The target is a single-stranded DNA-binding protein from Selenomonas ruminantium, possibly one domain of the whole. The site considered here is a surface of β-strands and adjoining loops, where aromatic side chains lie among polar and charged ones.

The target sequence is: MNKVCFIGNLASDVYFNIYEKNNRLTMVATVFVAVNQRISKKSNKKPAPNYIPVTAFNKLAEAMSENLHKGPKVGIHGRLQPKRWTDKDGNRRFDVGVIVSRIDFLSPKSASTGTDATTAPSDTK

The starting design, a helical minibinder of 88 residues, is: GKKKKKKLLEMLDELYDKVEEEIKKKDDDAYFIIAAGLYQLSFMIEDDEEELEEAFKVFGSQSNDYDNPALKDFKEALKAFIEKVKKI

Here is the predicted structure of the unmutated complex.
């Protein structure tokens, strides 16, 4: 079983692309999510967030690109996806991202503009 | 294939334009756009032609300096990578 869940804020706008895989077009969306760390009682200083890259494909990627921007709070459900690569000096590098299976929109949408959410843009599909 | 190369070049051109835009903004969030772009490129290039994988490895090492990423250095490395891809 490979499952993760966390809550955070979008650290940037969504980076969206379309590419070909297996003679099919694939939509992909990637964004960093800022996840707060615990505050130490000793320092009273708020530590920097953990920035976690999250990637979604196809219909979910399209939904993220259309409905999300820098700032909103989201709940992420997904799986860990390690990326291994070797740099020019021969050092092994190890990066961890998340492949999204579900995203929860936890912020009110543009409340000042009168957008009321039944939220998760519920597409009556 | 030739179709994959065309899509790769389109994605790289869009990334280049995004980097230009972030340079104009002087936006501290430009790192996240760069890192997202590199991450997506890794999906496209994984297990591809050896020449393309090697060119991407060089680009990645030039662009992802953990201690001192600079948008202008990344832009120049990206331009060089685009020109390399055109020749492959």
């Amino acid at each position: 079983m490979n499952k993760v869940c966390f809550i955070g804020n979008l650290a940037s706008d969504v980076y969206f692309n379309i590419y070909e895989k297996n003679n099919r077009l694939t939509m992909v969306a990637t964004v960093f999510v800022a996840v707060n760390q615990r505050i130490s009682k000793k320092s009273n200083k708020k530590p920097a967030p953990n920035y976690i890259p999250v990637t979604a494909f196809n219909k979910l990627a399209e939904a993220m690109s259309e409905n999300l921007h820098k700032g909103p709070k989201v709940g992420i459900h997904g799986r860990l996806q390690p990326k291994r690569w070797t740099d020019k000096d021969g050092n092994r590098r190890f990066d961890v991202g998340v492949i999204v299976s579900r995203i929860d929109f936890l912020s009110p949408k543009s409340a000042s503009t009168g957008t009321d959410a039944t939220t998760a843009p519920s597409d009556t599909k | 294939g030739k179709k994959k190369k065309k899509k790769l070049l389109e994605m790289l051109d869009e990334l280049y334009d995004k980097v230009e835009e972030e340079i104009k903004k002087k936006d501290d969030d430009a790192y996240f756009i760069i890192a997202a772009g590199l991450y997506q490129l890794s999906f496209m290039i994984e297990d591809d032609e050896e020449e393309l994988e090697e060119a991407f490895k060089v680009f990645g090492s030039q662009s992802n300096d953990y201690d001192n990423p600079a948008l202008k250095d990344f832009k120049e490395a990206l331009k060089a990578f685009i020109e390399k891809v055109k020749k492959i």

All structures and effects on binding described here are computed predictions, with none measured by experiment. Mutations are always in the binder, and each mutant is built on and compared with the baseline, the best design up to that point.

The first mutant combines A36M and M44P in helix 2. The starting design cannot be placed reliably on the target, so neither original residue has known contacts. The mutant is predicted to bind far better and becomes the baseline. M36 lies across target Y15, T30, V31 and F32, while P44 rests against target Y19. Methionine probably fills nonpolar space beyond the reach of alanine, and proline offers a compact surface to the tyrosine ring, though their contributions cannot be separated.

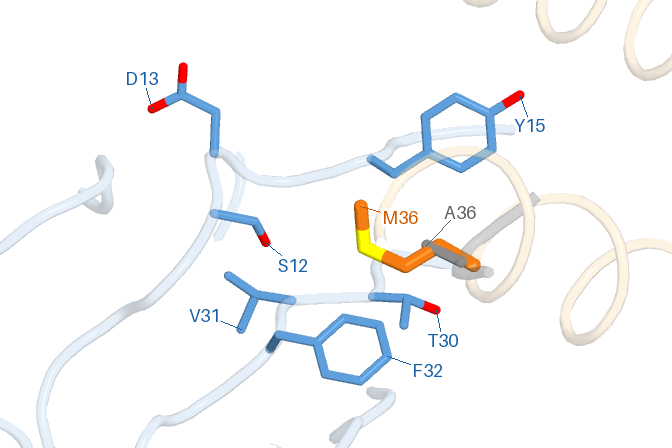
A36M near target Y15, T30, V31 and F32, with the old side chain in gray, the new one in orange and target residues in blue. In every panel, a dashed line is a polar contact in that particular model; the text follows the consensus of the predictions, so the two can differ.

K7E and L15F both alter helix 1, where K7 lies against target Y19 and L25, and the backbone of L15 hydrogen-bonds to target Y15. This mutant ranks far lower. E7 only grazes target I18, the new phenylalanine scarcely meets target Y15, and binder Y31 loses its contact with target F32. Glutamate may be a poor substitute for the long aliphatic stem of lysine, and the added ring may displace the helix.

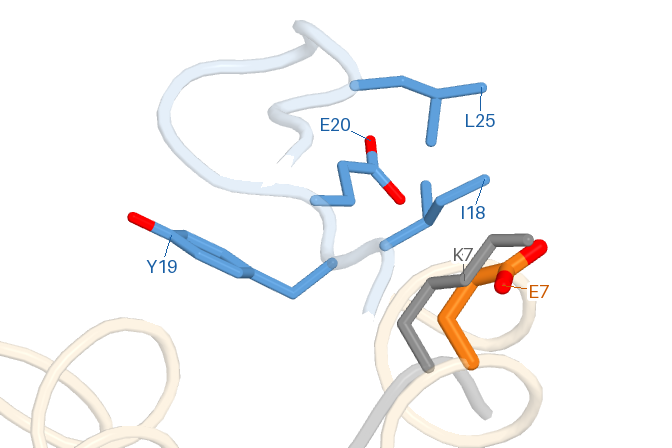
K7E with target I18, Y19, E20 and L25.

The next mutant pairs L15Y with Q40F. Binder L15 has its backbone bond to target Y15, while Q40 hydrogen-bonds to target N17, T30 and the backbone of Y15, and packs against Y15, V28 and T30. The pair underperforms severely in silico, with no reliable placement. A phenyl ring cannot make the hydrogen bonds of an amide, a plausible cause, although L15Y may contribute.

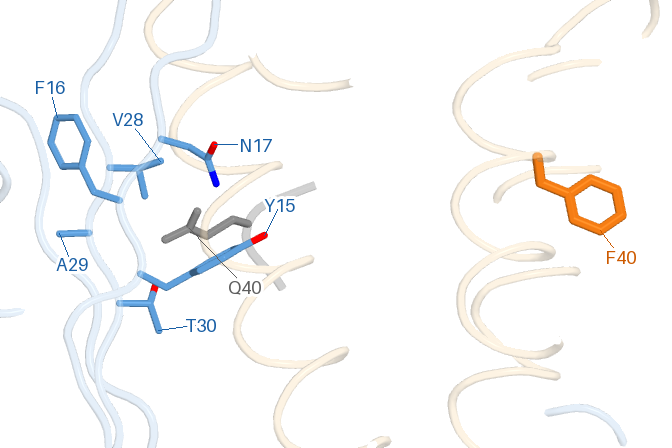
Q40F, overlaid on the baseline pose, with target Y15, N17, V28 and T30.

K4N and F32M change a lysine that packs against target E20 and bonds to it through the backbone, and a phenylalanine that covers target A11, S12, F32 and Y51. The mutant comes out far behind in the prediction. N4 still meets E20, now bonding to its backbone, and M32 keeps all of these partners but S12. Binder L15 loses its bond to target Y15. Such modest changes do not explain so large a drop.

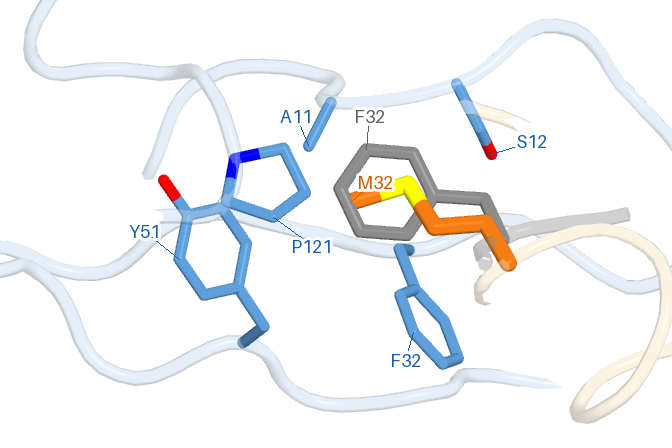
F32M with target A11, S12, F32 and Y51.

K4I again replaces the lysine beside target E20, this time with N64S, at a loop residue resting on target W85. Predicted binding is far worse, and no dependable pose emerges. Isoleucine removes a positive charge near a glutamate and serine offers less surface to the tryptophan, so either could be responsible.

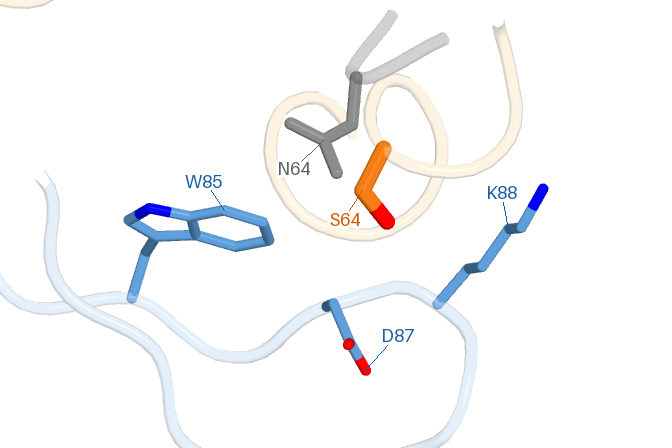
N64S, overlaid on the baseline pose, with target W85, D87 and K88.

M11L and Y39M come next. Binder M11 contacts target N17 and Y19, while Y39 packs against target T55 and K83 and hydrogen-bonds to Q81. The mutant ranks far below the baseline and has no settled position. Methionine lacks the ring and hydroxyl of tyrosine, and branched leucine may fit poorly where a flexible chain lay.

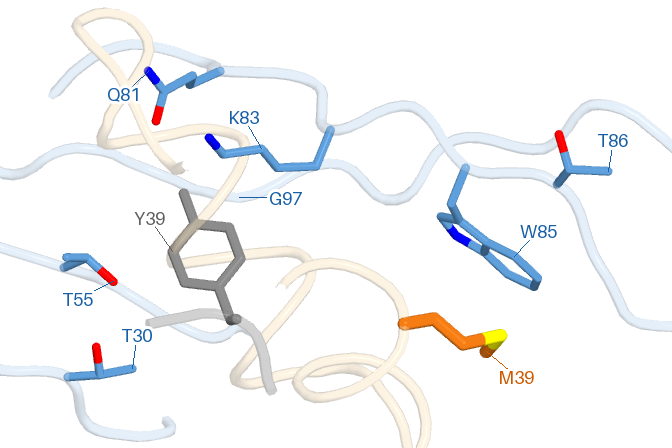
Y39M, overlaid on the baseline pose, with target T55, Q81 and K83.

K7F changes the lysine lying on target Y19 and L25, and D29K changes an aspartate in helix 2 that forms a salt bridge with target K70. Together they underperform heavily in silico, leaving the pose uncertain. The charge reversal would set lysine against lysine, and a rigid ring may not substitute for the flexible stem at position 7.

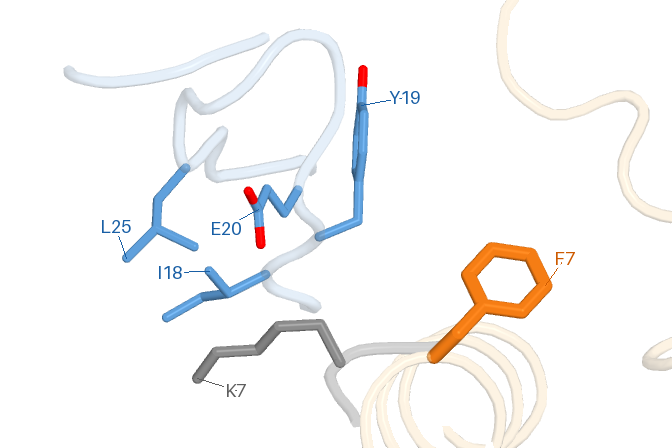
K7F, overlaid on the baseline pose, with target Y19, E20 and L25.

Y39I removes the tyrosine contacting target T55, Q81 and K83, while K57R alters a helix 3 residue that only brushes target T86. This mutant is predicted to bind far worse and cannot be placed with confidence. Since K57R is conservative and peripheral, the tyrosine is the likelier loss: like methionine, isoleucine supplies neither ring nor hydroxyl.

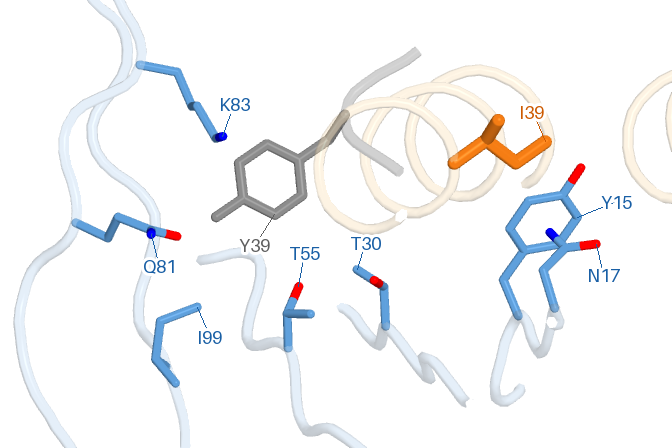
Y39I, overlaid on the baseline pose, with target T55, Q81 and K83.

E14S and L15V shorten neighbors that both meet target Y15, the first by packing and the second through its backbone. The result falls far behind in the prediction, without a credible pose. Serine offers the ring little surface, and both new residues favor helices less than those they replace, which may loosen helix 1.

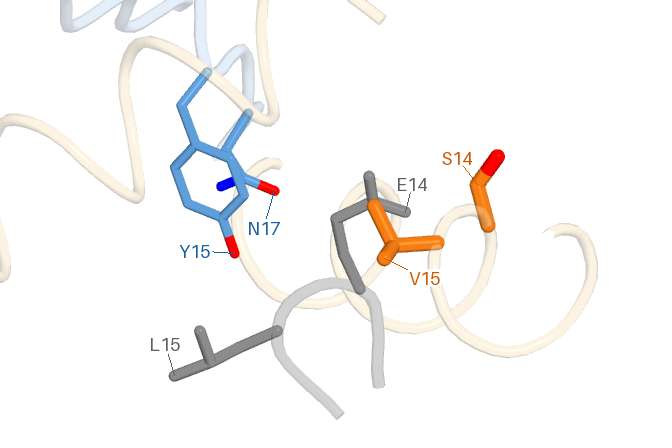
E14S and L15V, overlaid on the baseline pose, with target Y15 and N17.

K18R and E46D both preserve charge. Binder K18 rests on target Y15, and the loop residue E46 makes a backbone hydrogen bond to target K21 and a salt bridge with K83. The mutant ranks far lower. R18 keeps its contact, but D46 exchanges the glutamate's interactions for a salt bridge with K21, and binder L15 loses its bond to target Y15. Aspartate may be too short to serve both lysines.

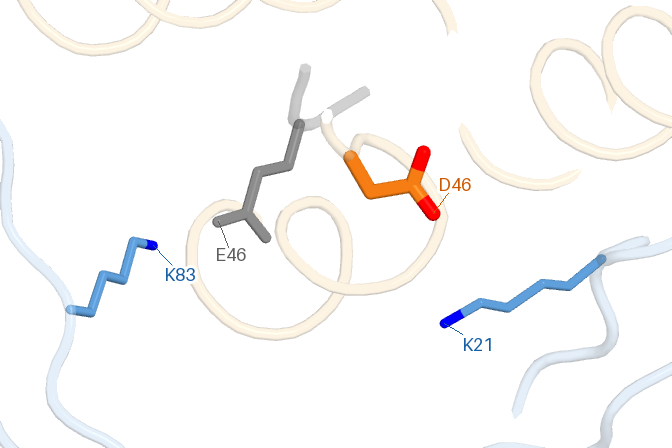
E46D with target K21 and K83.

In the mutant carrying K3A and F43N, the original lysine lies against target E20, and the phenylalanine sits among target Y19, F57 and K83, with its backbone bonded to K21. Binding is predicted to be far worse, with no reliable arrangement of the complex. A small polar amide probably cannot fill this aromatic niche, and alanine also gives up the reach toward E20.

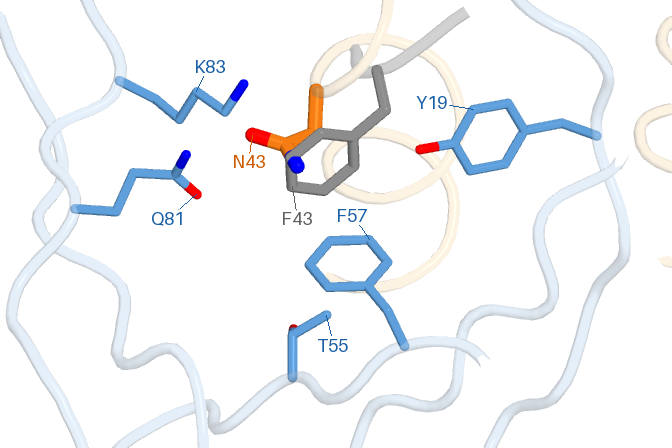
F43N, overlaid on the baseline pose, with target Y19, F57 and K83.

K3R changes the same lysine beside target E20, together with D48E, at a loop position with no consistent target contact. This mutant outperforms the baseline in silico, and both mutations are carried forward. R3 forms a salt bridge with E20 and also packs against target L25, whereas E48 only skims target K21. Elsewhere, binder S61 gains a backbone-to-backbone hydrogen bond with target K88, while the links from binder L15, D29 and M36 to target Y15, K70 and V31, respectively, are lost. The longer reach of arginine is the likelier source of the gain, though it is not tested alone.

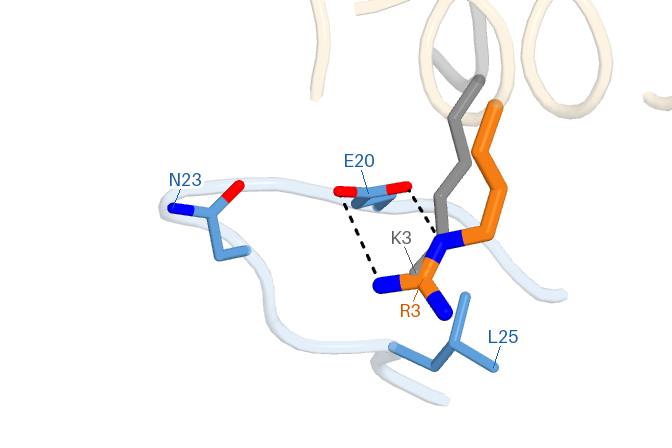
K3R with target E20, N23 and L25.

S61G and N64G replace the serine now bonded to target K88 and the asparagine against target W85. The mutant comes out far behind in the prediction, its placement unresolved. Glycine can still make backbone bonds, so added flexibility and lost side-chain packing are more plausible explanations.

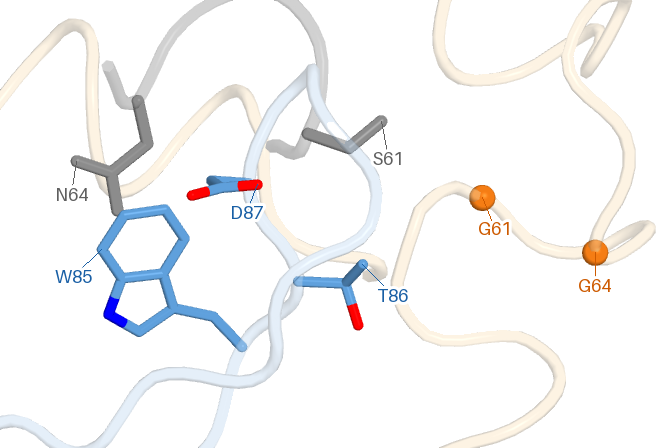
S61G and N64G, overlaid on the baseline pose, with target W85, T86 and D87.

M36Y enlarges the residue lying on target Y15, T30 and F32, and S61N changes the serine bonded to target K88. The pair ranks far lower and yields no trustworthy pose. A rigid tyrosine may crowd a space to which methionine can conform, although S61N could share the cost.

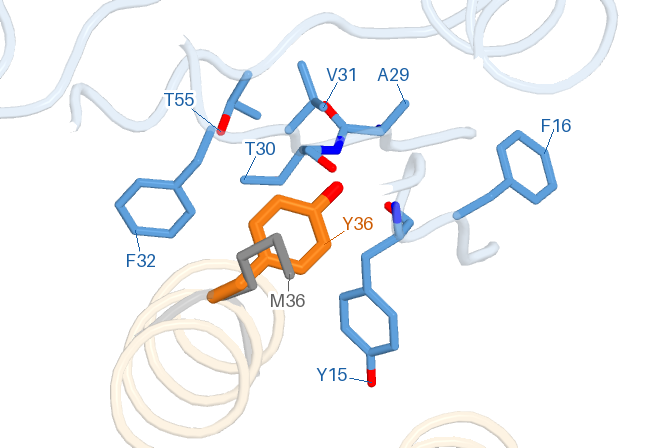
M36Y, overlaid on the baseline pose, with target Y15, T30, V31 and F32.

F32M is now combined with A35Y. Binder F32 covers target A11, S12, F32 and Y51, while A35 touches only target F32. The mutant is predicted to bind better and becomes the baseline. M32 again gives up only S12, and Y35 extends from target F32 to P53 and D95. Binder D29 regains target K70 and M36 regains V31, although Q40 stops packing on target T30 and S61 loses its backbone bond to K88. The tyrosine probably helps by covering additional surface. Because F32M also appears in the far weaker prediction with K4N, its effect may depend on the accompanying mutation.

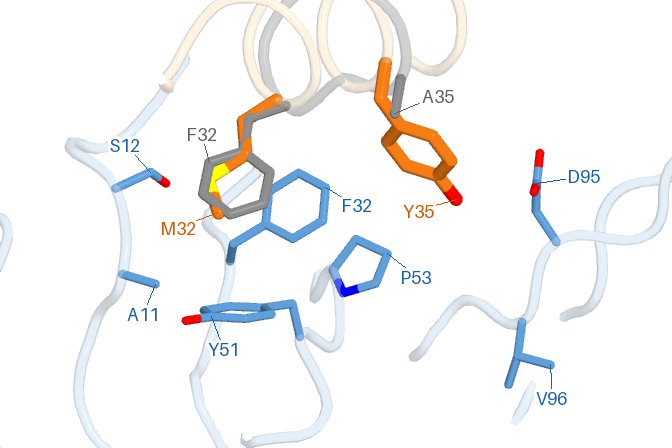
F32M and A35Y with target A11, F32, Y51, P53 and D95.

K4F and Q40N alter the lysine against target E20 and the glutamine that bonds to target Y15, N17 and T30 and packs beside V28. The mutant underperforms by a wide margin in silico and lacks a reliable pose. Asparagine keeps the amide on a shorter stem, which may strain the fit, while phenylalanine removes a charge near E20.

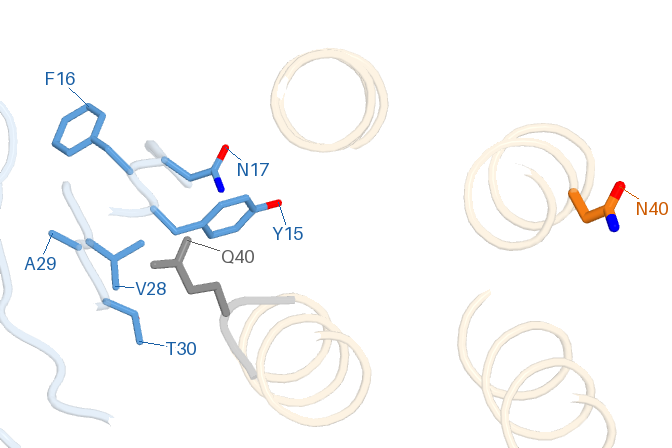
Q40N, overlaid on the baseline pose, with target Y15, N17, V28 and T30.

Q40N shortens the same glutamine in another mutant, alongside N64G, at a residue now only loosely touching target W85, D87 and K88. This one also ranks far lower, with no convincing placement. The slight contacts of N64 point toward Q40N, but glycine could also unsettle the loop.

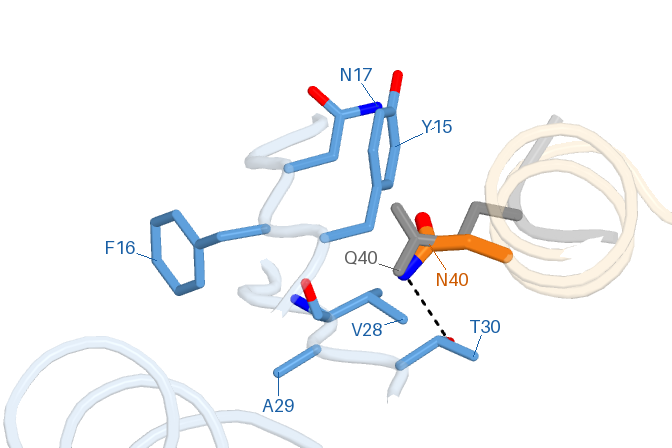
Q40N with target Y15, N17, V28 and T30.

R3E reverses the charge of the arginine that pairs with target E20 and lies on L25, while L15S changes a leucine now scarcely touching target Y15. Predicted binding is far worse, and the pose becomes uncertain. Repulsion between the glutamates is a likely cause, and losing leucine may also weaken the binder's own packing.

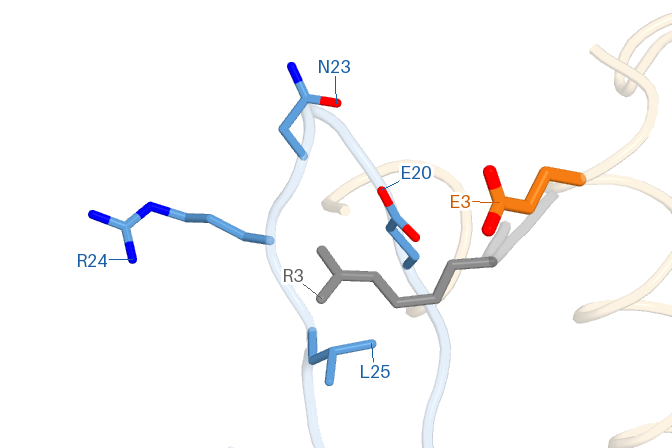
R3E, overlaid on the baseline pose, with target E20, N23 and L25.

Q40N, at the glutamine bonded to target Y15, N17 and T30, is also paired with S61G, at the serine resting on target K88. The mutant comes out far behind in the prediction. N40 keeps those hydrogen bonds and adds one to the backbone of target V28, while G61 only brushes target W85 through K88. Binder L15, M36 and Y39 gain packing on target Y15, S12 and P53, respectively, but R3 no longer packs on target E20 or L25, and K4 loses its backbone bond to E20. The shorter amide may keep its partners by shifting the binder at the expense of helix 1, though S61G cannot be excluded.

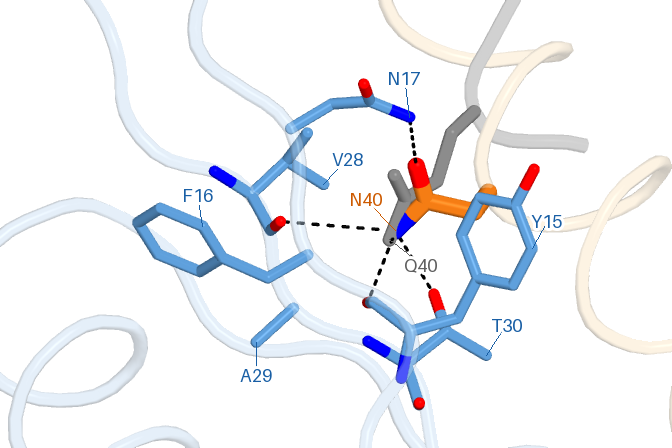
Q40N with target Y15, N17, V28 and T30.

The best design overall carries K3R, F32M, A35Y, M36, P44 and E48, the last three from A36M, M44P and D48E. It has a confidently modelled interface and is predicted to bind far better than the starting design.

Its sequence is: GKRKKKKLLEMLDELYDKVEEEIKKKDDDAYMIIYMGLYQLSFPIEDEEEELEEAFKVFGSQSNDYDNPALKDFKEALKAFIEKVKKI

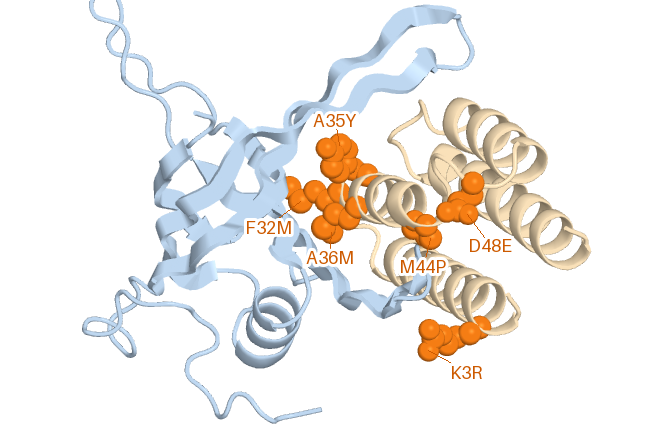
The final complex, with the target in pale blue, the binder in pale orange and side chains that differ from the start as orange spheres.

The predictions favor a binder whose helix 2 covers the target's aromatic strand surface: methionine at 36 over target Y15, T30, V31 and F32, methionine at 32 and tyrosine at 35 around target F32, and phenylalanine at 43 and proline at 44 against target Y19. They also favor tyrosine at 39 beside target T55 and K83, and a full-length glutamine at 40 to bond with target Y15, N17 and T30. Along helix 1, long side chains at binder positions 7, 11, 14 and 18 lie against target Y15, N17, Y19 and L25. At the margins, the favored charges are complementary, with binder R3 and K4 near target E20, D29 facing target K70, and E46 reaching target K83.

The predictions disfavor reversing these charges, shortening binder Q40 or E46, removing the rings at 39 and 43, and placing a ring at 36 or 40. Replacing binder L15, or introducing glycine at 61 or 64, also accompanies much weaker predicted binding. Since every mutant carries two mutations, these preferences remain inferences, best supported where a position fares similarly with different partners.